A Two-Helix Minibinder Against the Regulatory Protein TetR

The target is the regulatory protein TetR from Corynebacterium vitaeruminis, possibly one domain of it. Proteins of the TetR family are best known as transcriptional repressors that bind DNA.

Target sequence: MSAAGKDELLEAARSEFEAKGYKATSVAAIARRAGMAVGTVYLRYPSKYELFREVYAAVNREQKTRLRNSIDWSDPKRALVAWLEGNIEALASDPILAAWRDGALGPRLRAEVASPEVDFLSRQFETWRAEGRVTAELSGETVAGLLGAFDVLDRSAEVEPPTISFLLRAVMDSLFPE

The binder is a 64-residue minibinder that meets the target with two helices.

Starting binder sequence: MNLENYTAEELFKLLFEFYDMYKKIPSKNSKMKKKIIYIIAYLLAEIAIALKKEYKKKKDKKDS

Backbone model:
């Protein structure tokens, strides 16, 4: 646990962004909610966008952690489908996470926000491969390439989420035949 | 491009090459990055097909 465990500015910002959306939220309203002077907020985050990006990253990490913990990883195909569906649902239902596909915010977020799940998914694939669950003999480099390809598809926003979902399911169904 | 005769292993190698190329192309070359994205999506579909064919062959051999 970090020293604080909770960042009061980021929590105030999260509440404001959730209630009003990015455009309608002001840094002044966030500062007031946090009990801070506006100038103090700008010293930490030079723009509304940079403050939003940090809120986004925190919400994304929390959502990924909750989803990871809710999934039974002993069944690769079910686990990966549940992971995919949970992430699609999060983008559809969470007003902050929806910014990933927003025309104005999305491109910057996709360029700047890390994918916290990559290391976890890589290790999980290695576990499944070591257990003999994978139909093809895959090197660690091949697994990294596969995960990187889906990450790139998602970040590019050139391929619609339903198409990414279809491709992921097709590859996973073929990779983990049961 | 006709990849029907490629093995899953060969298709994964191509996928890695295009993924690596995508990472190395500057963001200012958006046309090229878009083309590579569609190639990556196409390769993923072909990988799914190849994996399914190879599993079928493996299963048929084991069952006989």
């Amino acid at each position: 646990m970090s020293a604080a465990g909770k960042d009061e500015l980021l929590e105030a910002a999260r509440s404001e962004f959730e209630a009003k959306g990015y455009k309608a939220t002001s840094v002044a309203a966030i500062a007031r909610r946090a009990g801070m002077a506006v100038g103090t907020v700008y010293l930490r985050y030079p723009s509304k966008y940079e403050l939003f990006r940090e809120v986004y990253a925190a919400v994304n990490r929390e959502q990924k952690t909750r989803l990871r913990n809710s999934i039974d990883w002993s069944d690769p195909k079910r686990a990966l489908v549940a992971w995919l569906e949970g992430n699609i649902e999060a983008l559809a239902s969470d007003p902050i996470l929806a910014a990933w596909r927003d025309g104005a915010l999305g491109p910057r977020l996709r360029a700047e926000v890390a994918s916290p799940e990559v290391d976890f998914l890589s290790r999980q694939f290695e576990t499944w491969r070591a257990e003999g669950r994978v139909t093809a003999e895959l090197s660690g480099e091949t697994v990294a390439g596969l995960l990187g390809a889906f990450d790139v598809l998602d970040r590019s926003a050139e391929v619609e989420p339903p198409t990414i979902s279809f491709l992921l399911r097709a590859v996973m169904d073929s990779l983990f035949p049961e | 491009m006709n990849l029907e005769n490629y093995t899953a292993e060969e298709l994964f190698k191509l996928l890695f090459e295009f993924y690596d190329m995508y990472k190395k192309i500057p963001s200012k070359n958006s046309k090229m990055k878009k083309k590579i994205i569609y190639i990556i999506a196409y390769l993923l579909a072909e990988i799914a097909i190849a994996l399914k064919k190879e599993y079928k062959k493996k299963k048929d051999k084991k069952d006989s």

The site is a largely helical surface of the target. At its centre lies an apolar stretch that includes the target's Leu146, Ala149, Val152 and Leu153, and Ala170, Val171 and Leu175 extend it. Polar groups sit around it, among them the target's Thr142, Ser156, Glu158 and Ser174. The binder's first helix places Phe12, Leu15, Tyr19 and Tyr22 here, and its second helix runs alongside from Lys34 to Tyr55. The structures and binding effects described below are all computed estimates, and only experiment could confirm them. Each design is compared with the parent sequence, meaning the best one so far.

The first design carries Leu15Arg, in the middle of the binder's first helix. Basically, the substitution is predicted to push binding sharply downward, so Leu15 stays. In the parent sequence Leu15 rests against the target's Leu146 and Ala149. With arginine the model finds no dependable placement for the binder, so the new contacts cannot be read. A likely reason is that a charged side chain is poorly suited to so apolar a patch.

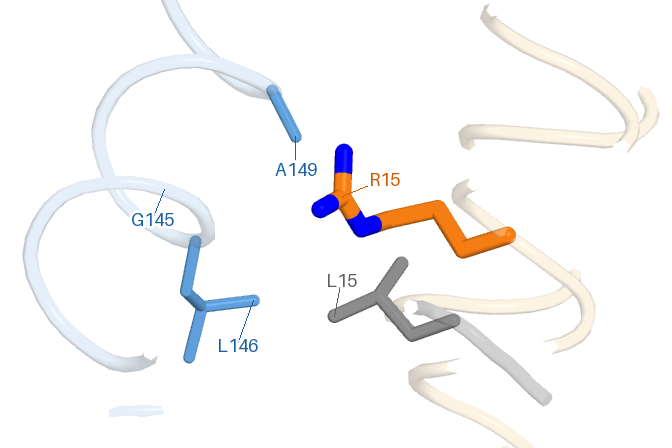
Leu15Arg near the target's Gly145, Leu146 and Ala149, with the old side chain in gray, the new one in orange and the target's residues in blue. These views use one predicted model apiece and draw its polar contacts as dashes; only those that persist from model to model count as bonds in the text.

The next design carries Lys58Arg, toward the end of the second helix. Predicted binding to the target after this substitution is improved, tentatively, and Arg58 becomes part of the parent sequence. Lys58 makes only marginal contact with the target's Thr135. Arg58 forms hydrogen bonds both to Thr135 and to its backbone. The gain plausibly comes from this firmer hold on Thr135.

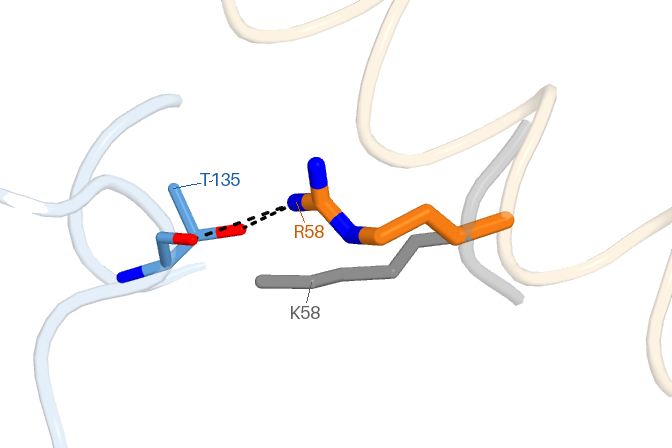
Lys58Arg beside the target's Thr135.

Another design combines Tyr19Phe, Ile40Arg and Leu44Phe. The predicted outcome, with the parent sequence as the point of comparison, is a heavy loss, and none of the three is kept. Before the change, Tyr19 touches the target's Gly148 and Val152, Ile40 touches Ala149 and Leu153, and Leu44 touches Phe150 and Leu153. Afterward the model gives no reliable pose. The three substitutions arrive together, so their shares in the loss cannot be separated.

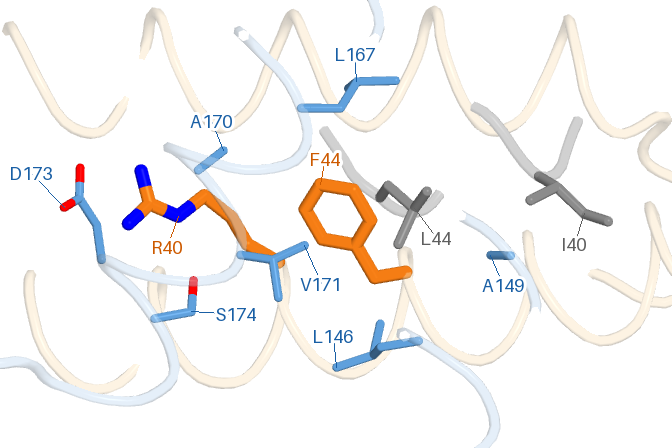
Ile40Arg and Leu44Phe, with the target's Leu146, Ala149, Leu167, Ala170, Val171, Asp173 and Ser174.

The following design combines Leu15Val, Tyr19Leu and Lys34Phe. Predicted binding is far weaker, and the parent sequence is unchanged. Val15 only grazes Ala149 and no longer reaches Leu146, while Leu19 settles on the target's Ala149 and Val152. Phe34 still lies against the target's Glu158 but has no charge with which to continue the salt bridge made by Lys34. Elsewhere the binder's Glu9 gains contacts with Leu138 and Thr142, while Phe12 lets go of Leu138 and Arg58 loses its hydrogen bonds to Thr135. The lost salt bridge and the thinner apolar contact at position 15 may both contribute, but this design cannot apportion the blame.

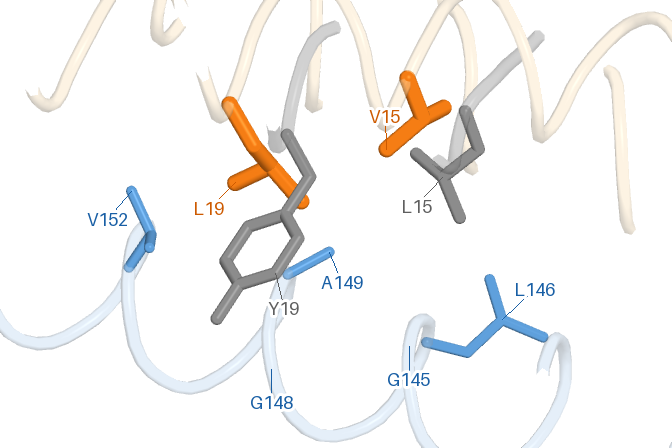
Leu15Val and Tyr19Leu near the target's Gly145, Leu146, Gly148, Ala149 and Val152.

Phe12Met alters the first helix near its start. In silico, it should lower affinity for the target, and Phe12 is retained. Phe12 packs against the target's Leu138, Thr142 and Leu146; Met12 keeps the last two. The binder's Leu51 moves from Leu175 to Leu138, Arg58 loses its hydrogen bonds to Thr135, and the binder's Glu54 comes close to the target's Glu137. That pairing of like charges is one possible cost.

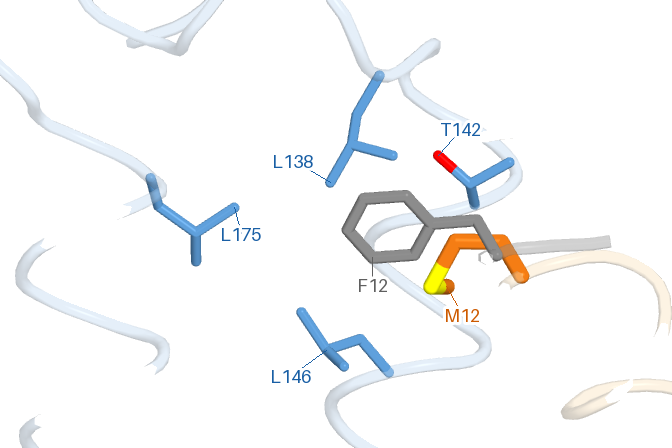
Phe12Met with the target's Leu138, Thr142, Leu146 and Leu175.

Lys34Tyr sits at the beginning of the second helix. Basically, the prediction is that it pushes binding far downward, and Lys34 remains. Lys34 packs on the target's Glu158 and forms a salt bridge with it. The tyrosine version yields no trustworthy pose, so its own contacts are unknown. The probable reason is charge: tyrosine cannot replace a positive group opposite a glutamate.

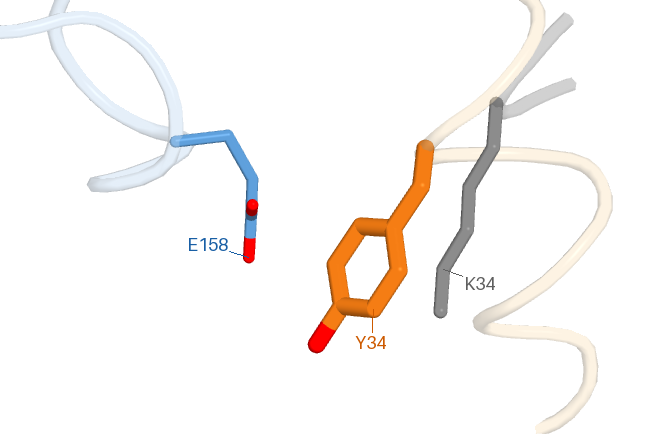
Lys34Tyr facing the target's Glu158.

A further design joins Ala41Gln, Leu51Met and Arg58Lys, the last of which restores the starting residue. Predicted binding to the target is much reduced, tentatively, and the parent sequence keeps all three of its residues. There Ala41 touches the target's Leu153, Leu51 lies on Ser174 and Leu175, and Arg58 is hydrogen-bonded to Thr135. No confident arrangement emerges for the altered binder. The contacts therefore cannot say which substitution matters most.

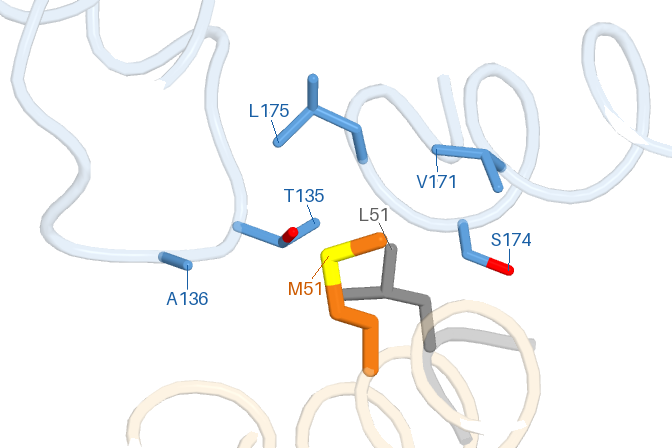
Leu51Met near the target's Thr135, Ala136, Val171, Ser174 and Leu175.

Lys23Asp lies near the end of the first helix. The predicted outcome, measured against the parent sequence, is a gain, and Asp23 is carried forward. Lys23 has no steady contact with the target. Asp23 packs on the target's Arg110 and forms salt bridges with both Arg110 and Arg155. The inferred reason is simple charge matching, a negative side chain now facing two positive ones. Ile37 also gains contact with Glu158 and Arg58 packs on Thr135, while Ala41 loses its packing on Leu153.

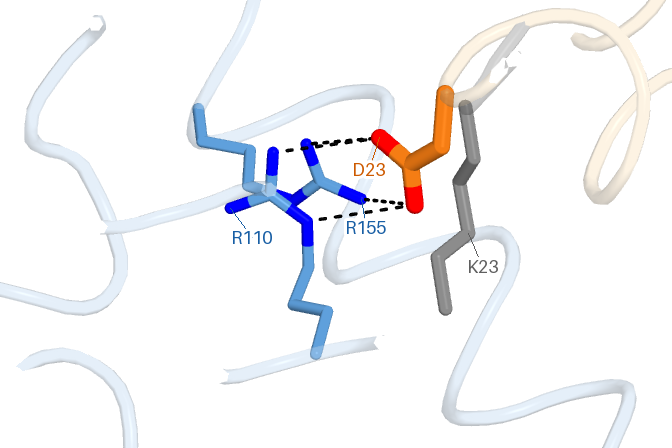
Lys23Asp near the target's Arg110 and Arg155, with the old binder laid onto the new pose.

Ile37Val trims a side chain in the second helix. Predicted binding is about the same, and Ile37 stays in the parent sequence. Ile37 touches the target's Val152, Leu153, Ser156 and Glu158, whereas Val37 keeps only Ser156 and Glu158. The binder's Ile40 now packs on Val152, which may compensate, and the side chain at position 37 is still apolar.

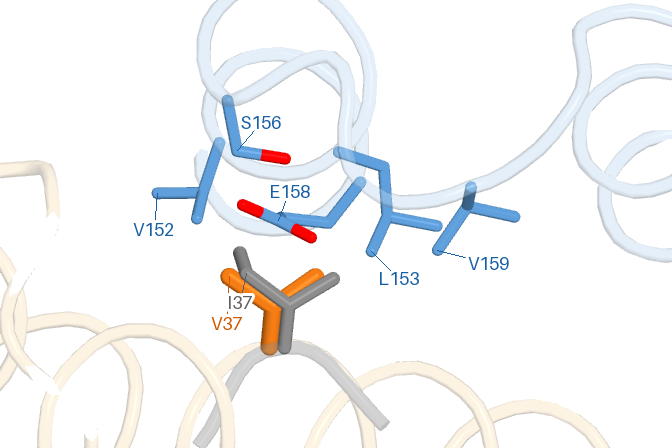
Ile37Val with the target's Val152, Leu153, Ser156, Glu158 and Val159.

Ile37Val returns in a design that also contains Ala41Glu and Ala48Asn. In silico, the set should strongly lower affinity for the target, so it is set aside. Glu41 packs on the target's Val159, where Ala41 had only slight contact with Leu153 and Leu167. Asn48 keeps Ala170 but loses Val171, and its side chain bonds to Ser174 in place of the backbone hydrogen bond made by Ala48. Since Ile37Val alone is nearly neutral, the loss probably involves one or both of the other substitutions, which bring polarity to an apolar surface.

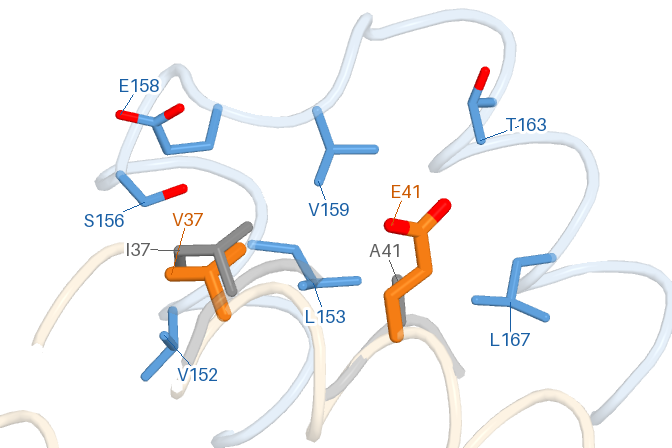
Ile37Val and Ala41Glu with the target's Val152, Leu153, Ser156, Glu158, Val159, Thr163 and Leu167.

Arg58Ile revisits the residue facing Thr135. Basically, it is predicted to push binding nowhere, and Arg58 remains in place. Isoleucine gives up both hydrogen bonds to Thr135 but still packs on it, and the binder's Leu44 gains contact with Ala149. Packing on Thr135 may therefore matter as much here as the hydrogen bonds.

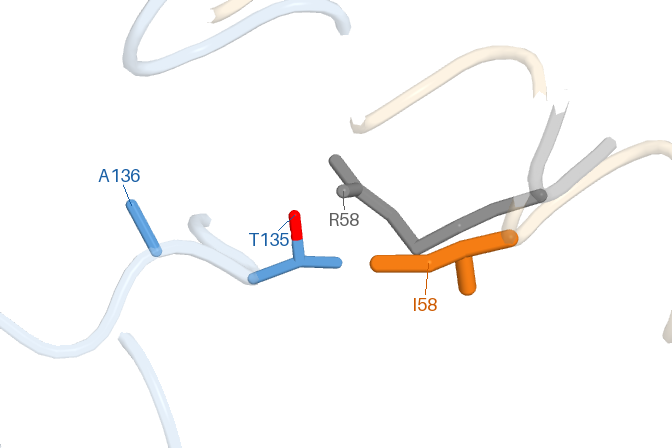
Arg58Ile near the target's Thr135 and Ala136.

Leu51Val shortens an apolar side chain in the second helix. Predicted binding to the target is reduced, tentatively, and Leu51 is kept. Val51 touches the same target residues, Ser174 and Leu175. The visible losses lie elsewhere: Ala48's backbone hydrogen bond to Ser174, Tyr55's hydrogen bond to Glu178 and one of Arg58's to Thr135. The smaller side chain may hold this end of the helix less firmly.

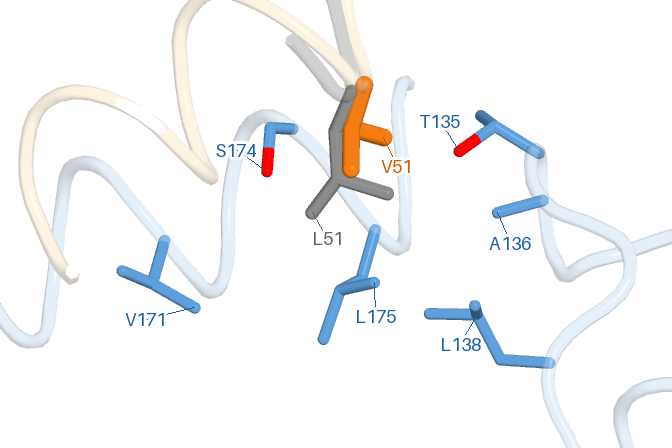
Leu51Val with the target's Thr135, Ala136, Leu138, Val171, Ser174 and Leu175.

Ala48Gln enlarges a small residue in the second helix. The predicted outcome, with the parent sequence as reference, is a loss, and Ala48 stays. Gln48 still packs on the target's Ala170 and Val171, and its backbone still bonds to Ser174, so the local contacts do not explain the result. Arg58 loses its packing on Thr135 and one hydrogen bond there, which may account for part of it.

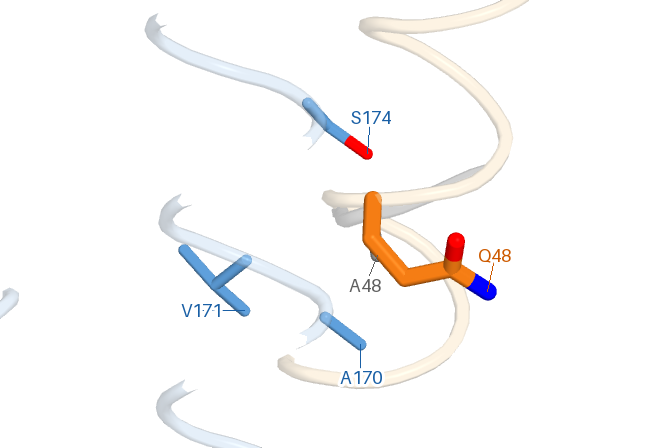
Ala48Gln with the target's Ala170, Val171 and Ser174.

Ile37Gln places a polar side chain where valine has already been tried. Predicted binding is far weaker, and Ile37 is retained. Gln37 packs on the target's Ser156 and hydrogen-bonds to it, but loses Val152, Leu153 and Glu158. Tyr19 gains a hydrogen bond to Arg110 and Lys34 shows its salt bridge with Glu158, yet these do not rescue the prediction. Since valine is tolerated, the polarity of glutamine beside an apolar surface is the likelier problem.

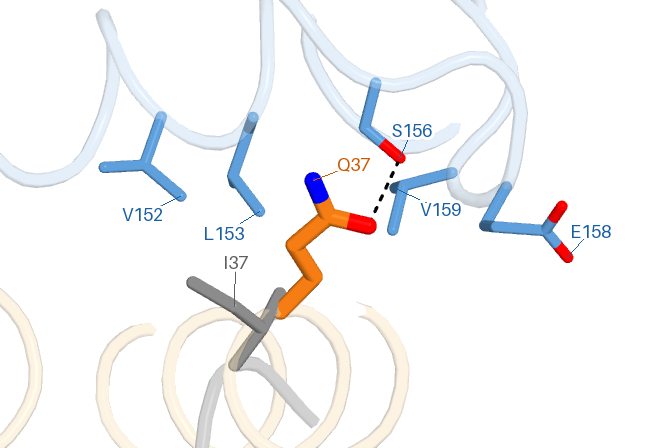
Ile37Gln with the target's Val152, Leu153, Ser156, Glu158 and Val159.

Tyr22Leu replaces an aromatic residue in the first helix. In silico, it should not noticeably alter affinity for the target, and Tyr22 stays. Tyr22 packs on the target's Val152, which Leu22 scarcely reaches. Asp23 loses its salt bridge with Arg155 and Ile37 its contact with Val152, but Asp23 gains Pro107, Tyr38 gains Val159 and Ala41 gains Leu153. These exchanges may roughly cancel.

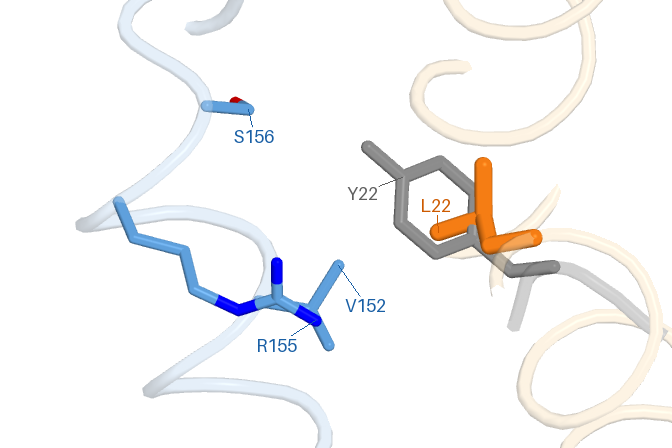
Tyr22Leu near the target's Val152, Arg155 and Ser156.

Phe12Met appears again, now with Asp23 present in the parent sequence. Basically, the prediction is that it moves binding nowhere, and Phe12 is kept. Met12 touches the same three target residues as Phe12: Leu138, Thr142 and Leu146. Both side chains are large and apolar, which fits the similar result. The earlier penalty came with wider rearrangements that are absent here.

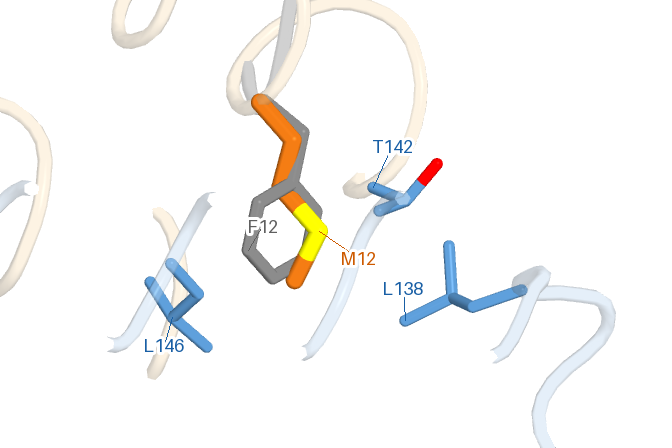
Phe12Met in the Asp23 parent, with the target's Leu138, Thr142 and Leu146.

Tyr55Gln lies late in the second helix. Predicted binding to the target is reduced, tentatively, and Tyr55 remains. Tyr55 packs on the target's Pro177 and hydrogen-bonds to Glu178; Gln55 keeps only the proline contact. One of Arg58's hydrogen bonds to Thr135 also disappears, though Arg58Ile suggests that this alone costs little. Loss of the aromatic ring and of the link to Glu178 is the more plausible reason.

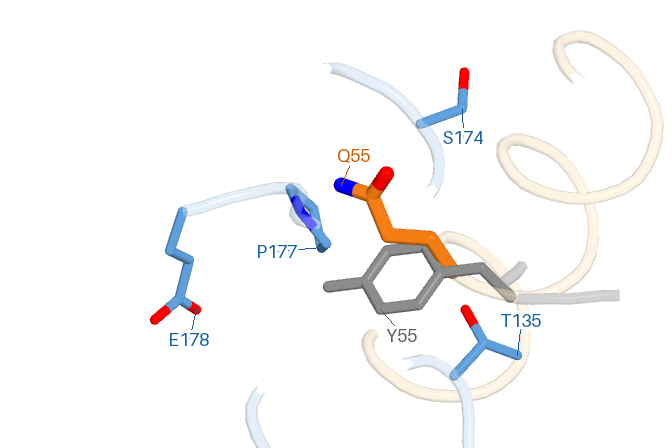
Tyr55Gln with the target's Thr135, Ser174, Pro177 and Glu178.

Another design combines Tyr19Ser, Tyr42Asp and Glu54Asp. The predicted outcome, against the parent sequence, is a gain, and all three are carried forward. Ser19 barely meets the target's Ala149 and Val152, where Tyr19 had packed on Gly148 and Val152. Positions 42 and 54 have no steady target contact before or after. Tyr22 does gain contact with Ser156, but the contacts do not clearly explain the improvement, and no single substitution can be credited.

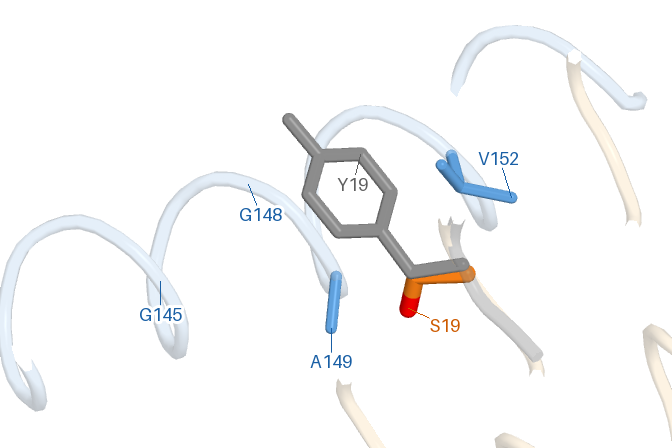
Tyr19Ser near the target's Gly145, Gly148, Ala149 and Val152.

This design is the best overall, and it is predicted to bind far better than the starting binder. It carries Lys58Arg, Lys23Asp, Tyr19Ser, Tyr42Asp and Glu54Asp.

Best binder sequence: MNLENYTAEELFKLLFEFSDMYDKIPSKNSKMKKKIIYIIADLLAEIAIALKKDYKKRKDKKDS

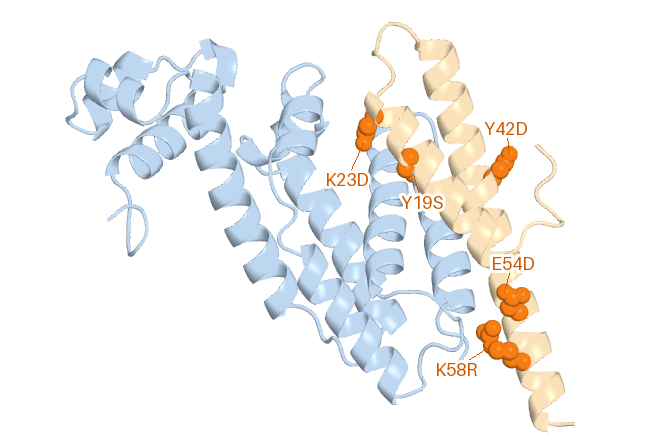
The whole complex, with the target in pale blue, the binder in pale orange and the side chains that differ from the start as orange spheres.

Taken together, the predictions favor a binder with an apolar core and well-matched charges at its edge. On the first helix, position 12 wants a large apolar side chain; phenylalanine is the safer choice, since methionine is neutral in one parent and weaker in another. Position 15 favors leucine and should not carry arginine. Position 22 accepts tyrosine or leucine. Position 23 favors aspartate, opposite the target's Arg110 and Arg155. Position 19 is less settled, because its substitutions were always tested in company, but serine is at least compatible with the best prediction.

On the second helix, position 34 favors lysine against the target's Glu158, and an uncharged aromatic residue is best avoided. Position 37 needs an apolar residue, isoleucine or valine, rather than glutamine. Position 48 favors alanine, position 51 leucine over valine, and position 55 tyrosine, which reaches both Pro177 and Glu178. Position 58 should pack on Thr135, as arginine and isoleucine both do. Ile40, Ala41 and Leu44 also face the apolar surface, and keeping them is prudent, although their replacements were tested only in combination. The general caution is against putting charge or polarity into the apolar centre, or removing charge where the target offers a partner.